The target was a hemerythrin from Pseudomonadota, possibly just one domain of that protein, and the binder was a 125-residue nanobody.

Target sequence: MTEQVSADERVIDVRQIDPRQRHIVILQLFEHLPASGALQLIADHDPKPLRFQIESKYGGNCLWAYLEEGPDVWRVRLRNVPTREKSNG

Starting nanobody: QVQLVETGGGLVQAGGSLRLSCAASGRSISDYGVAWFRQAPGTEREFVALITVNGRTTYADSVKGRFVISRDNDKNMAYLQMNSLKSEDTAIYYCGATPPFFIFPLTKPSSYDYWGQGTQVTVSS

The predicted pose of the binder on its target:
């Protein structure tokens, strides 16, 4: 499945975030995404520890996709995939 | 959380100049990229100019050569010097701020997390 990158999708340079705060900042930014909204991360290594944390916390509500896979630059898209609403509530 | 207040708007004749100020409080403006946007009635906010934390600037084509964005981190201020004003520059001008780790896009209103209330600029033709 090919999905177009949204022009309004924000790109974050993880290298610009204090290492001690990176996971907290990224998780907060993800939580504030609108439904079906996305953000991109640029890092200098594969962000596997962050991936484990996000998948642990959000499961299928976060779609993780590699857009660039190193060796010098890693780019990842995180998309907020809300739980499907089956009733009108 | 940074708070922003724009000042310096007013009525000016075409060809004239104004200098807008964006005063930051609550946080140091040195921690943010800053941009000016403008909005005429019935339109969306339009990008005018931005300045990064490192002082790099970008301008909308419609204002290049006429407007200059700057920052003074010691005074916690950003500025927009507007020269050779035209009637189409009439709008409410807003300053916005974003953390430096957001690197793209920077010319959309959705790229800015904090906003002032705006200052009216009216250019008489």
């Amino acid at each position: 499945m090919t999905e177009q990158v949204s022009a309004d999708e924000r790109v974050i340079d993880v290298r610009q975030i204090d290492p001690r705060q990176r996971h907290i900042v990224i998780l907060q930014l993800f939580e504030h995404l609108p439904a079906s909204g996305a953000l991109q991360l640029i890092a200098d290594h594969d962000p596997k520890p962050l991936r484990f944390q996000i998948e642990s916390k959000y499961g299928g509500n976060c779609l993780w996709a590699y857009l660039e896979e190193g060796p010098d630059v890693w780019r990842v898209r995180l998309r907020n995939v809300p739980t499907r609403e089956k009733s009108n509530g | 959380q940074v708070q922003l207040v724009e000042t310096g708007g007013g009525l000016v004749q075409a060809g004239g100049s104004l200098r807008l100020s964006c005063a930051a409080s609550g946080r140091s403006i040195s921690d943010y990229g800053v941009a000016w946007f403008r909005q005429a009635p019935g339109t969306e906010r339009e990008f005018v100019a931005l300045i990064t934390v490192n002082g790099r600037t970008t301008y909308a084509d419609s204002v290049k050569g006429r407007f200059v964005i700057s920052r003074d981190n010691d005074k916690n201020m950003a500025y927009l010097q507007m020269n050779s004003l035209k009637s189409e520059d009439t709008a409410i001008y807003y300053c916005g701020a974003t953390p430096p780790f957001f690197i793209f896009p920077l010319t959309k209103p959705s790229s800015y997390d904090y906003w002032g209330q705006g200052t009216q600029v009216t250019v008489s033709s």

The target's site comprised a strand from Arg10 to Asp13, loop residues Ala7, Asp8, Glu9 and Ile17, and helical residues Gln16, Val25 and Leu29. All structures and binding effects described here were computed, not measured. Numbering runs sequentially along each chain rather than following an antibody scheme.

The starting nanobody bound through CDR3 in the model. Its Phe101, Ile103 and Phe104 formed backbone hydrogen bonds with the target strand, Phe101 and Phe102 covered a largely hydrophobic patch, and Thr98, Ser111 and Asp113 engaged the target's Arg10. Each variant was built on, and compared with, the best design so far, called the reference.

## Variant 1

With I29L and Y112F in place, predicted binding was much weaker than for the starting design, which remained the reference. Neither the binder's Ile29 in CDR1 nor its Tyr112 in CDR3 had steadily touched the target, yet the variant could not be placed on it with confidence. The contacts offered no explanation.

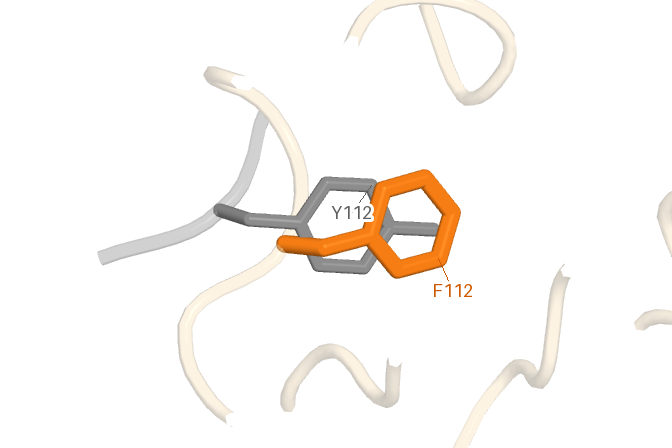
Y112F, with no target residue near enough to draw; close-ups show old side chains in gray, new ones in orange and target residues in blue. Dashes in these pictures mark polar contacts in a single prediction; the text follows the consensus of the predictions, so the two can differ.

## Variant 2

The predicted effect of T98R, F102H and I103L on binding was strongly detrimental, and they were dropped. No reliable bound structure emerged. The binder's Thr98 had hydrogen-bonded to the target's Arg10, which an arginine might repel. Phe102 had rested against the target's Arg10, Ile12 and Leu29, a mostly nonpolar surface probably less suited to histidine. Leucine also changed the branching at 103, where isoleucine had met the target's Val11 and Asp13.

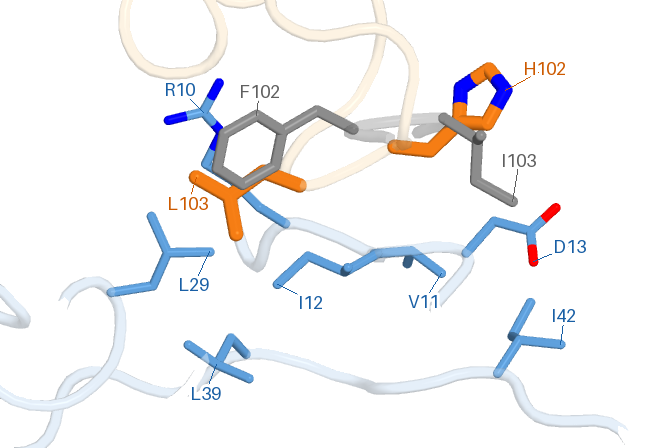
I103L and F102H, overlaid on the reference pose, with the target's Arg10 to Asp13 and Leu29.

## Variant 3

All told, the I103V and S110Y variant was predicted to bind more strongly, and it became the reference. The binder's Val103 preserved isoleucine's backbone hydrogen bonding to the target's Val11 and its contact with Val11 and Asp13. Ser110 had only grazed the target's Asp8 and Arg10, whereas Tyr110 lay against both. An aromatic ring can cover an arginine side chain well, making this a plausible source of the gain, although neither mutation was tested alone.

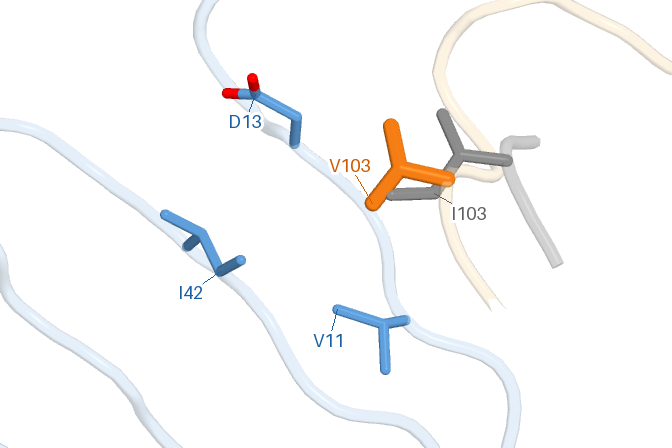
I103V with the target's Val11, Asp13 and Ile42.

## Variant 4

With G33N and S111G added, modelled binding was stronger than for the reference, and both were carried forward. The binder's position 33, in CDR1, made no lasting target contact before or after. Gly111 retained serine's hydrogen bond to the target's Arg10, a bond made through the backbone, and the binder's Pro105 gained contact with that arginine. Glycine may have let the loop settle around Arg10, though an indirect contribution from Asn33 remained possible.

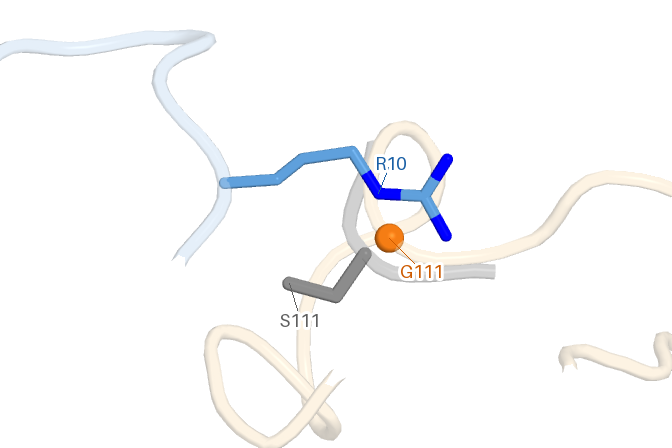
S111G with the target's Arg10.

## Variant 5

The computed effect of F101N and G111Q was highly unfavorable, so the reference stood. The binder's Phe101 had nestled among the target's Ile12, Gln16, Ile17 and Val25 while its backbone bonded to Asp13. Small, polar asparagine would cover that patch poorly, and glutamine added bulk where Gly111 had approached the target's Arg10. Either could explain why no dependable complex was obtained.

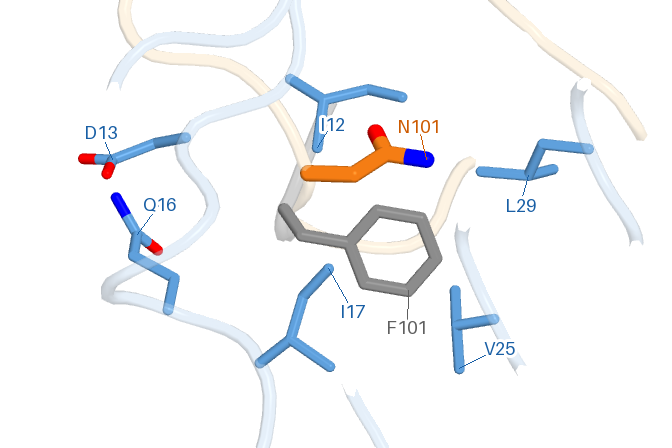
F101N, overlaid on the reference pose, near the target's Ile12, Asp13, Gln16, Ile17 and Val25.

## Variant 6

The Y110G and Y112K variant was predicted to bind far more weakly and was set aside. Its position on the target was uncertain. In the reference, the binder's Tyr110 lay against the target's Asp8 and Arg10 and hydrogen-bonded to the Asp8 backbone, and glycine removed that entire side chain. Tyr112 had only brushed the target's Arg10, but lysine there may have brought like charges together.

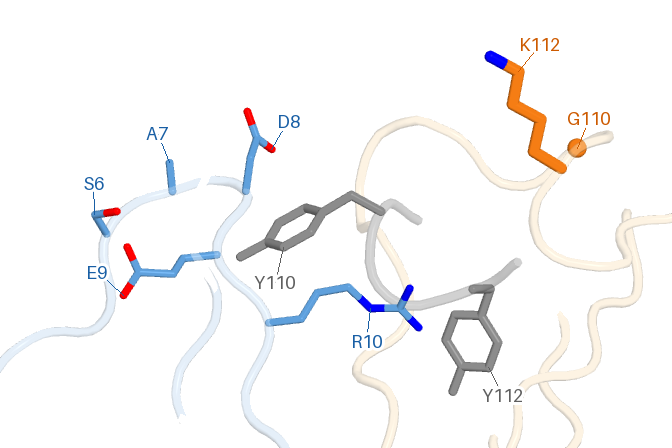
Y110G and Y112K, overlaid on the reference pose, with the target's Ser6 to Arg10.

## Variant 7

With P100S and F102Q in place, predicted binding fell far below that of the reference, and neither was kept. Ser100 lost the binder proline's faint contact with the target's Gln16. Gln102 still met the target's Arg10 and Ile12, even adding a hydrogen bond to Arg10, but no longer reached Leu29. The binder's Tyr110 and Gly111 also lost their hold on Arg10. The new polar bond apparently could not offset the lost packing and a possibly looser loop.

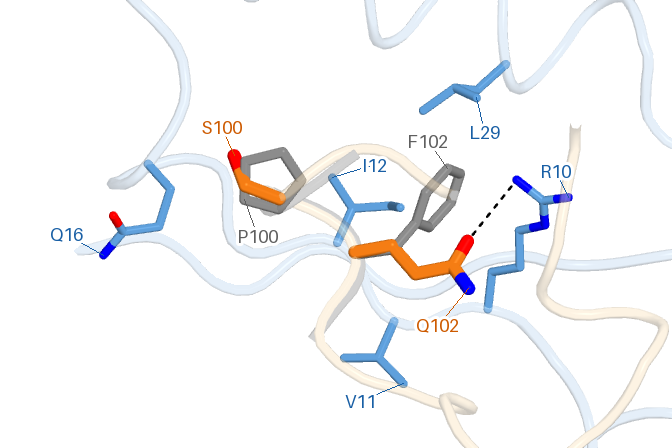
F102Q and P100S with the target's Arg10, Val11, Ile12, Gln16 and Leu29.

## Variant 8

The effect of T98F and Y110I on modelled binding was severely detrimental, leaving the reference unchanged. No binding mode could be assigned confidently. Phenylalanine removed the binder's Thr98 hydrogen bond and may have crowded its partner, the target's Arg10. Isoleucine at 110 offered neither the flat ring that had covered the target's Asp8 and Arg10 nor a hydroxyl for hydrogen bonding.

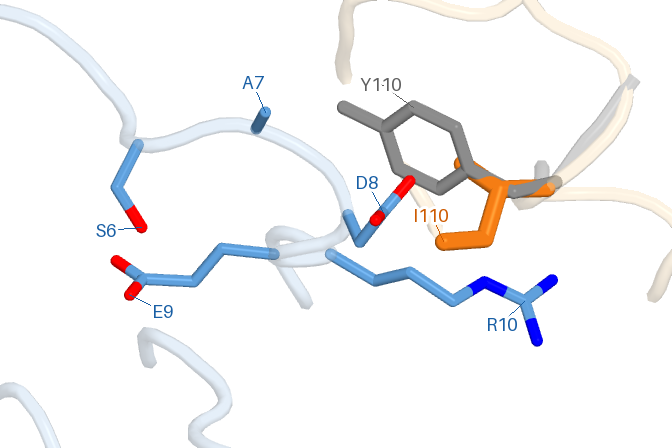
Y110I, overlaid on the reference pose, with the target's Ser6 to Arg10.

## Variant 9

Overall, the T98W, F102Q and Y112D variant was expected to bind much more weakly and was discarded. It yielded no trustworthy complex. Tryptophan put a still larger ring beside the target's Arg10, and glutamine again replaced the phenylalanine that had reached the target's Leu29. The binder's Asp112 might have attracted Arg10, but any such benefit did not rescue the combination.

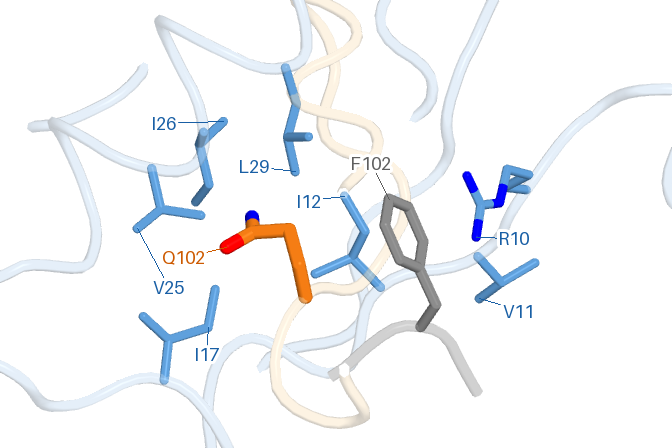
F102Q, overlaid on the reference pose, near the target's Arg10, Ile12, Val25 and Leu29.

## Variant 10

With T98Q, F101W and D113E, computed binding was far weaker, and the reference was retained. The bound arrangement was unresolved. Each mutation kept its residue's general chemistry but enlarged it. Gln98 and Glu113 may have overshot the target's Arg10, with which the binder's Thr98 had formed a hydrogen bond and Asp113 a salt bridge. Tryptophan may have been too large for the site among the target's Ile12, Ile17 and Val25.

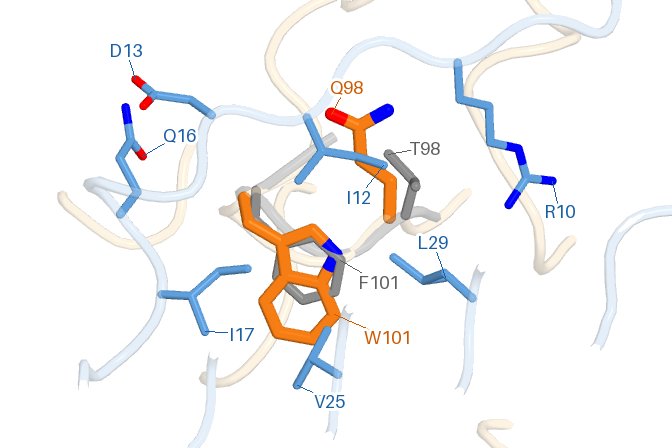
F101W and T98Q with the target's Arg10, Ile12, Gln16, Ile17 and Val25.

## Variant 11

The predicted effect of N54D, T98V and Y112F was favorable, and this variant became the reference. The binder's position 54, in CDR2, stayed clear of the target. Val98 gave up threonine's hydrogen bond and only skimmed the target's Arg10, as did Phe112, like the tyrosine before it. These contacts did not explain the gain.

The hydrogen bond at 98 was evidently dispensable. Since valine matches threonine in shape, the earlier losses there may have reflected size. Y112F had also appeared in variant 1, which pointed to I29L or the different background as the cause of that decline.

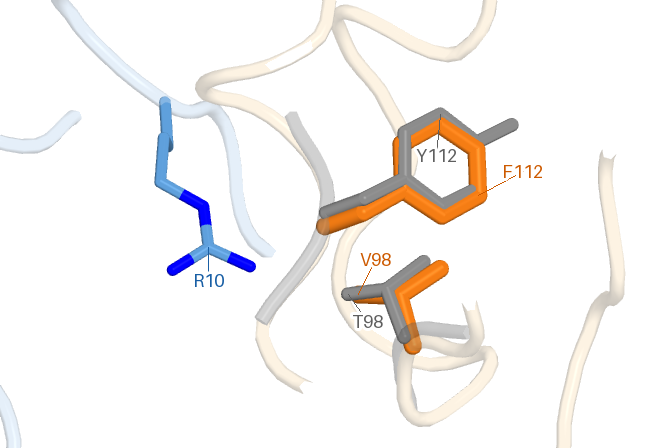
T98V and Y112F with the target's Arg10.

## Variant 12

Taken together, F101I, F102Y and G111N gave a variant predicted to bind much more weakly, and none was adopted. No convincing placement was found. Isoleucine kept the binder's position 101 nonpolar but lacked the ring that had spanned the target's Ile12, Gln16, Ile17 and Val25. Tyr102 added a hydroxyl that might sit poorly near the target's Leu29, while Asn111 may have constrained the backbone that had bonded to Arg10.

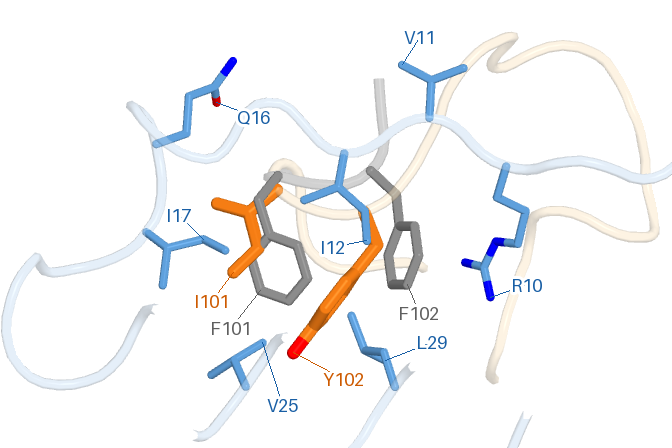
F101I and F102Y, overlaid on the reference pose, near the target's Arg10, Ile12, Ile17, Val25 and Leu29.

## Variant 13

With F101Y and V103F in place, modelled binding was much weaker, so the reference held. The variant had no well-defined bound position. Both binder residues had paired with the target strand, 101 with Asp13 and 103 with Val11. Tyrosine may have pushed a hydroxyl into the nonpolar patch, while phenylalanine at 103 may have been too bulky for the backbones to stay close.

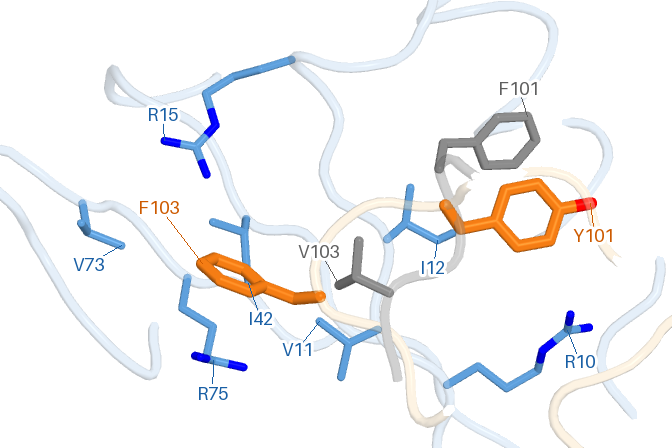
F101Y and V103F, overlaid on the reference pose, near the target's Arg10, Val11, Ile12 and Ile42.

## Variant 14

The computed effect of F104I and Y110V was strongly detrimental, and both were rejected. The binder's Ile104 kept phenylalanine's backbone bonding and contact with the target's Val11. Val110 still touched the target's Asp8, but lost tyrosine's contact with Arg10 and its backbone hydrogen bond, which in this reference went to the target's Ala7. That implicated position 110, without clearing the smaller side chain at 104.

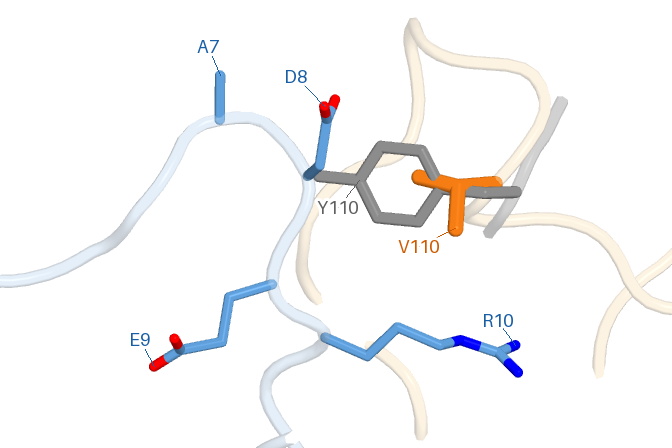
Y110V with the target's Ala7, Asp8, Glu9 and Arg10.

## Variant 15

All told, the F102D and G111D variant was predicted to bind far more weakly and went no further. It could not be reliably positioned. Acidic residues might seem natural partners for the target's Arg10, but the binder's Phe102 had also covered the target's Ile12 and Leu29, where burying a charge would be costly. Gly111 had bonded through its backbone, so that interaction had no need of a carboxylate.

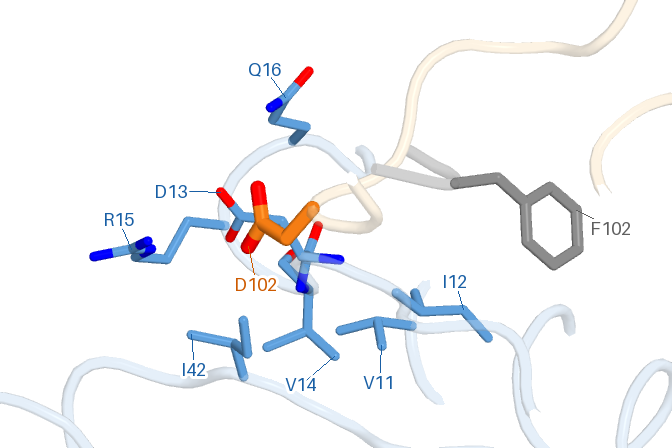
F102D, overlaid on the reference pose, with the target's Val11 to Gln16 and Ile42.

## Variant 16

With F104D, G111P and D113V in place, predicted binding was far weaker, and the reference stayed. The binder's Asp104 left the target's Val11 for a backbone hydrogen bond to Arg10. Pro111 touched that arginine without glycine's hydrogen bond, and Val113 lost the salt bridge. The binder's Thr107 and Pro109 gained backbone bonds to Arg10, but Pro105 lost contact with it, and Tyr110 with both it and Asp8. The loop seemed to have rearranged, with the new bonds failing to compensate.

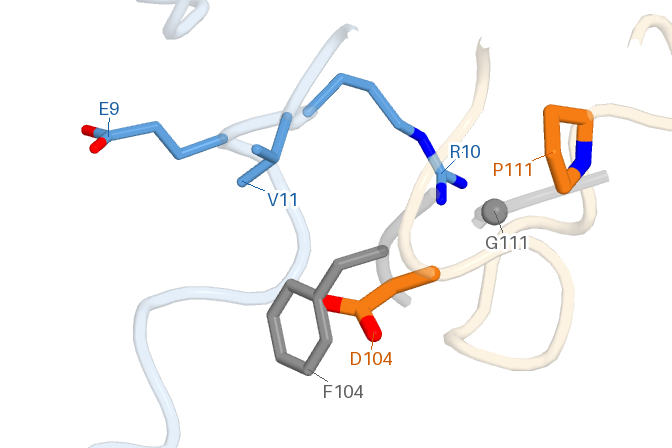
F104D and G111P with the target's Glu9, Arg10 and Val11.

## The resulting design

Variant 11 was the best design overall, carrying G33N, N54D, T98V, I103V, S110Y, S111G and Y112F. Its interface was modelled with confidence, and its predicted binding was far stronger than at the start.

Final nanobody: QVQLVETGGGLVQAGGSLRLSCAASGRSISDYNVAWFRQAPGTEREFVALITVDGRTTYADSVKGRFVISRDNDKNMAYLQMNSLKSEDTAIYYCGAVPPFFVFPLTKPYGFDYWGQGTQVTVSS

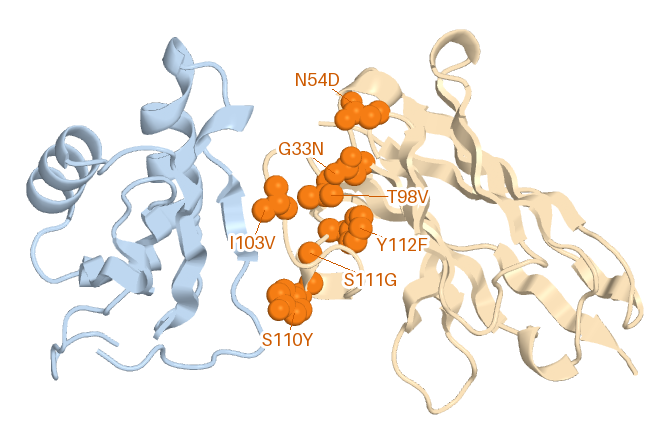
The final complex, with the target in pale blue, the binder in pale orange and side chains that differ from the start as orange spheres.

## What the target wanted

Because mutations always came in groups, preferences at individual positions remained inferences. The predictions favored a CDR3 that paired its backbone with the target's Val11 and Asp13. They favored phenylalanine at binder positions 101 and 102, covering the target's Ile12, Ile17, Val25 and Leu29, followed by compact, beta-branched Val103 and by Phe104 against the target's Val11.

Around the target's Arg10, they favored packing from the binder's Pro105 and Tyr110, a backbone hydrogen bond from Gly111 and a salt bridge from Asp113, with a small residue such as valine at 98.

They disfavored combinations that replaced the phenylalanines at 101, 102 or 104, even with other aromatics at the first two, or that put bulk at 98, 103 or 111, removed the ring at 110 or altered Asp113. Extra hydrogen bonds to the target's Arg10 were not predicted to pay off when they came at the expense of packing or strand pairing.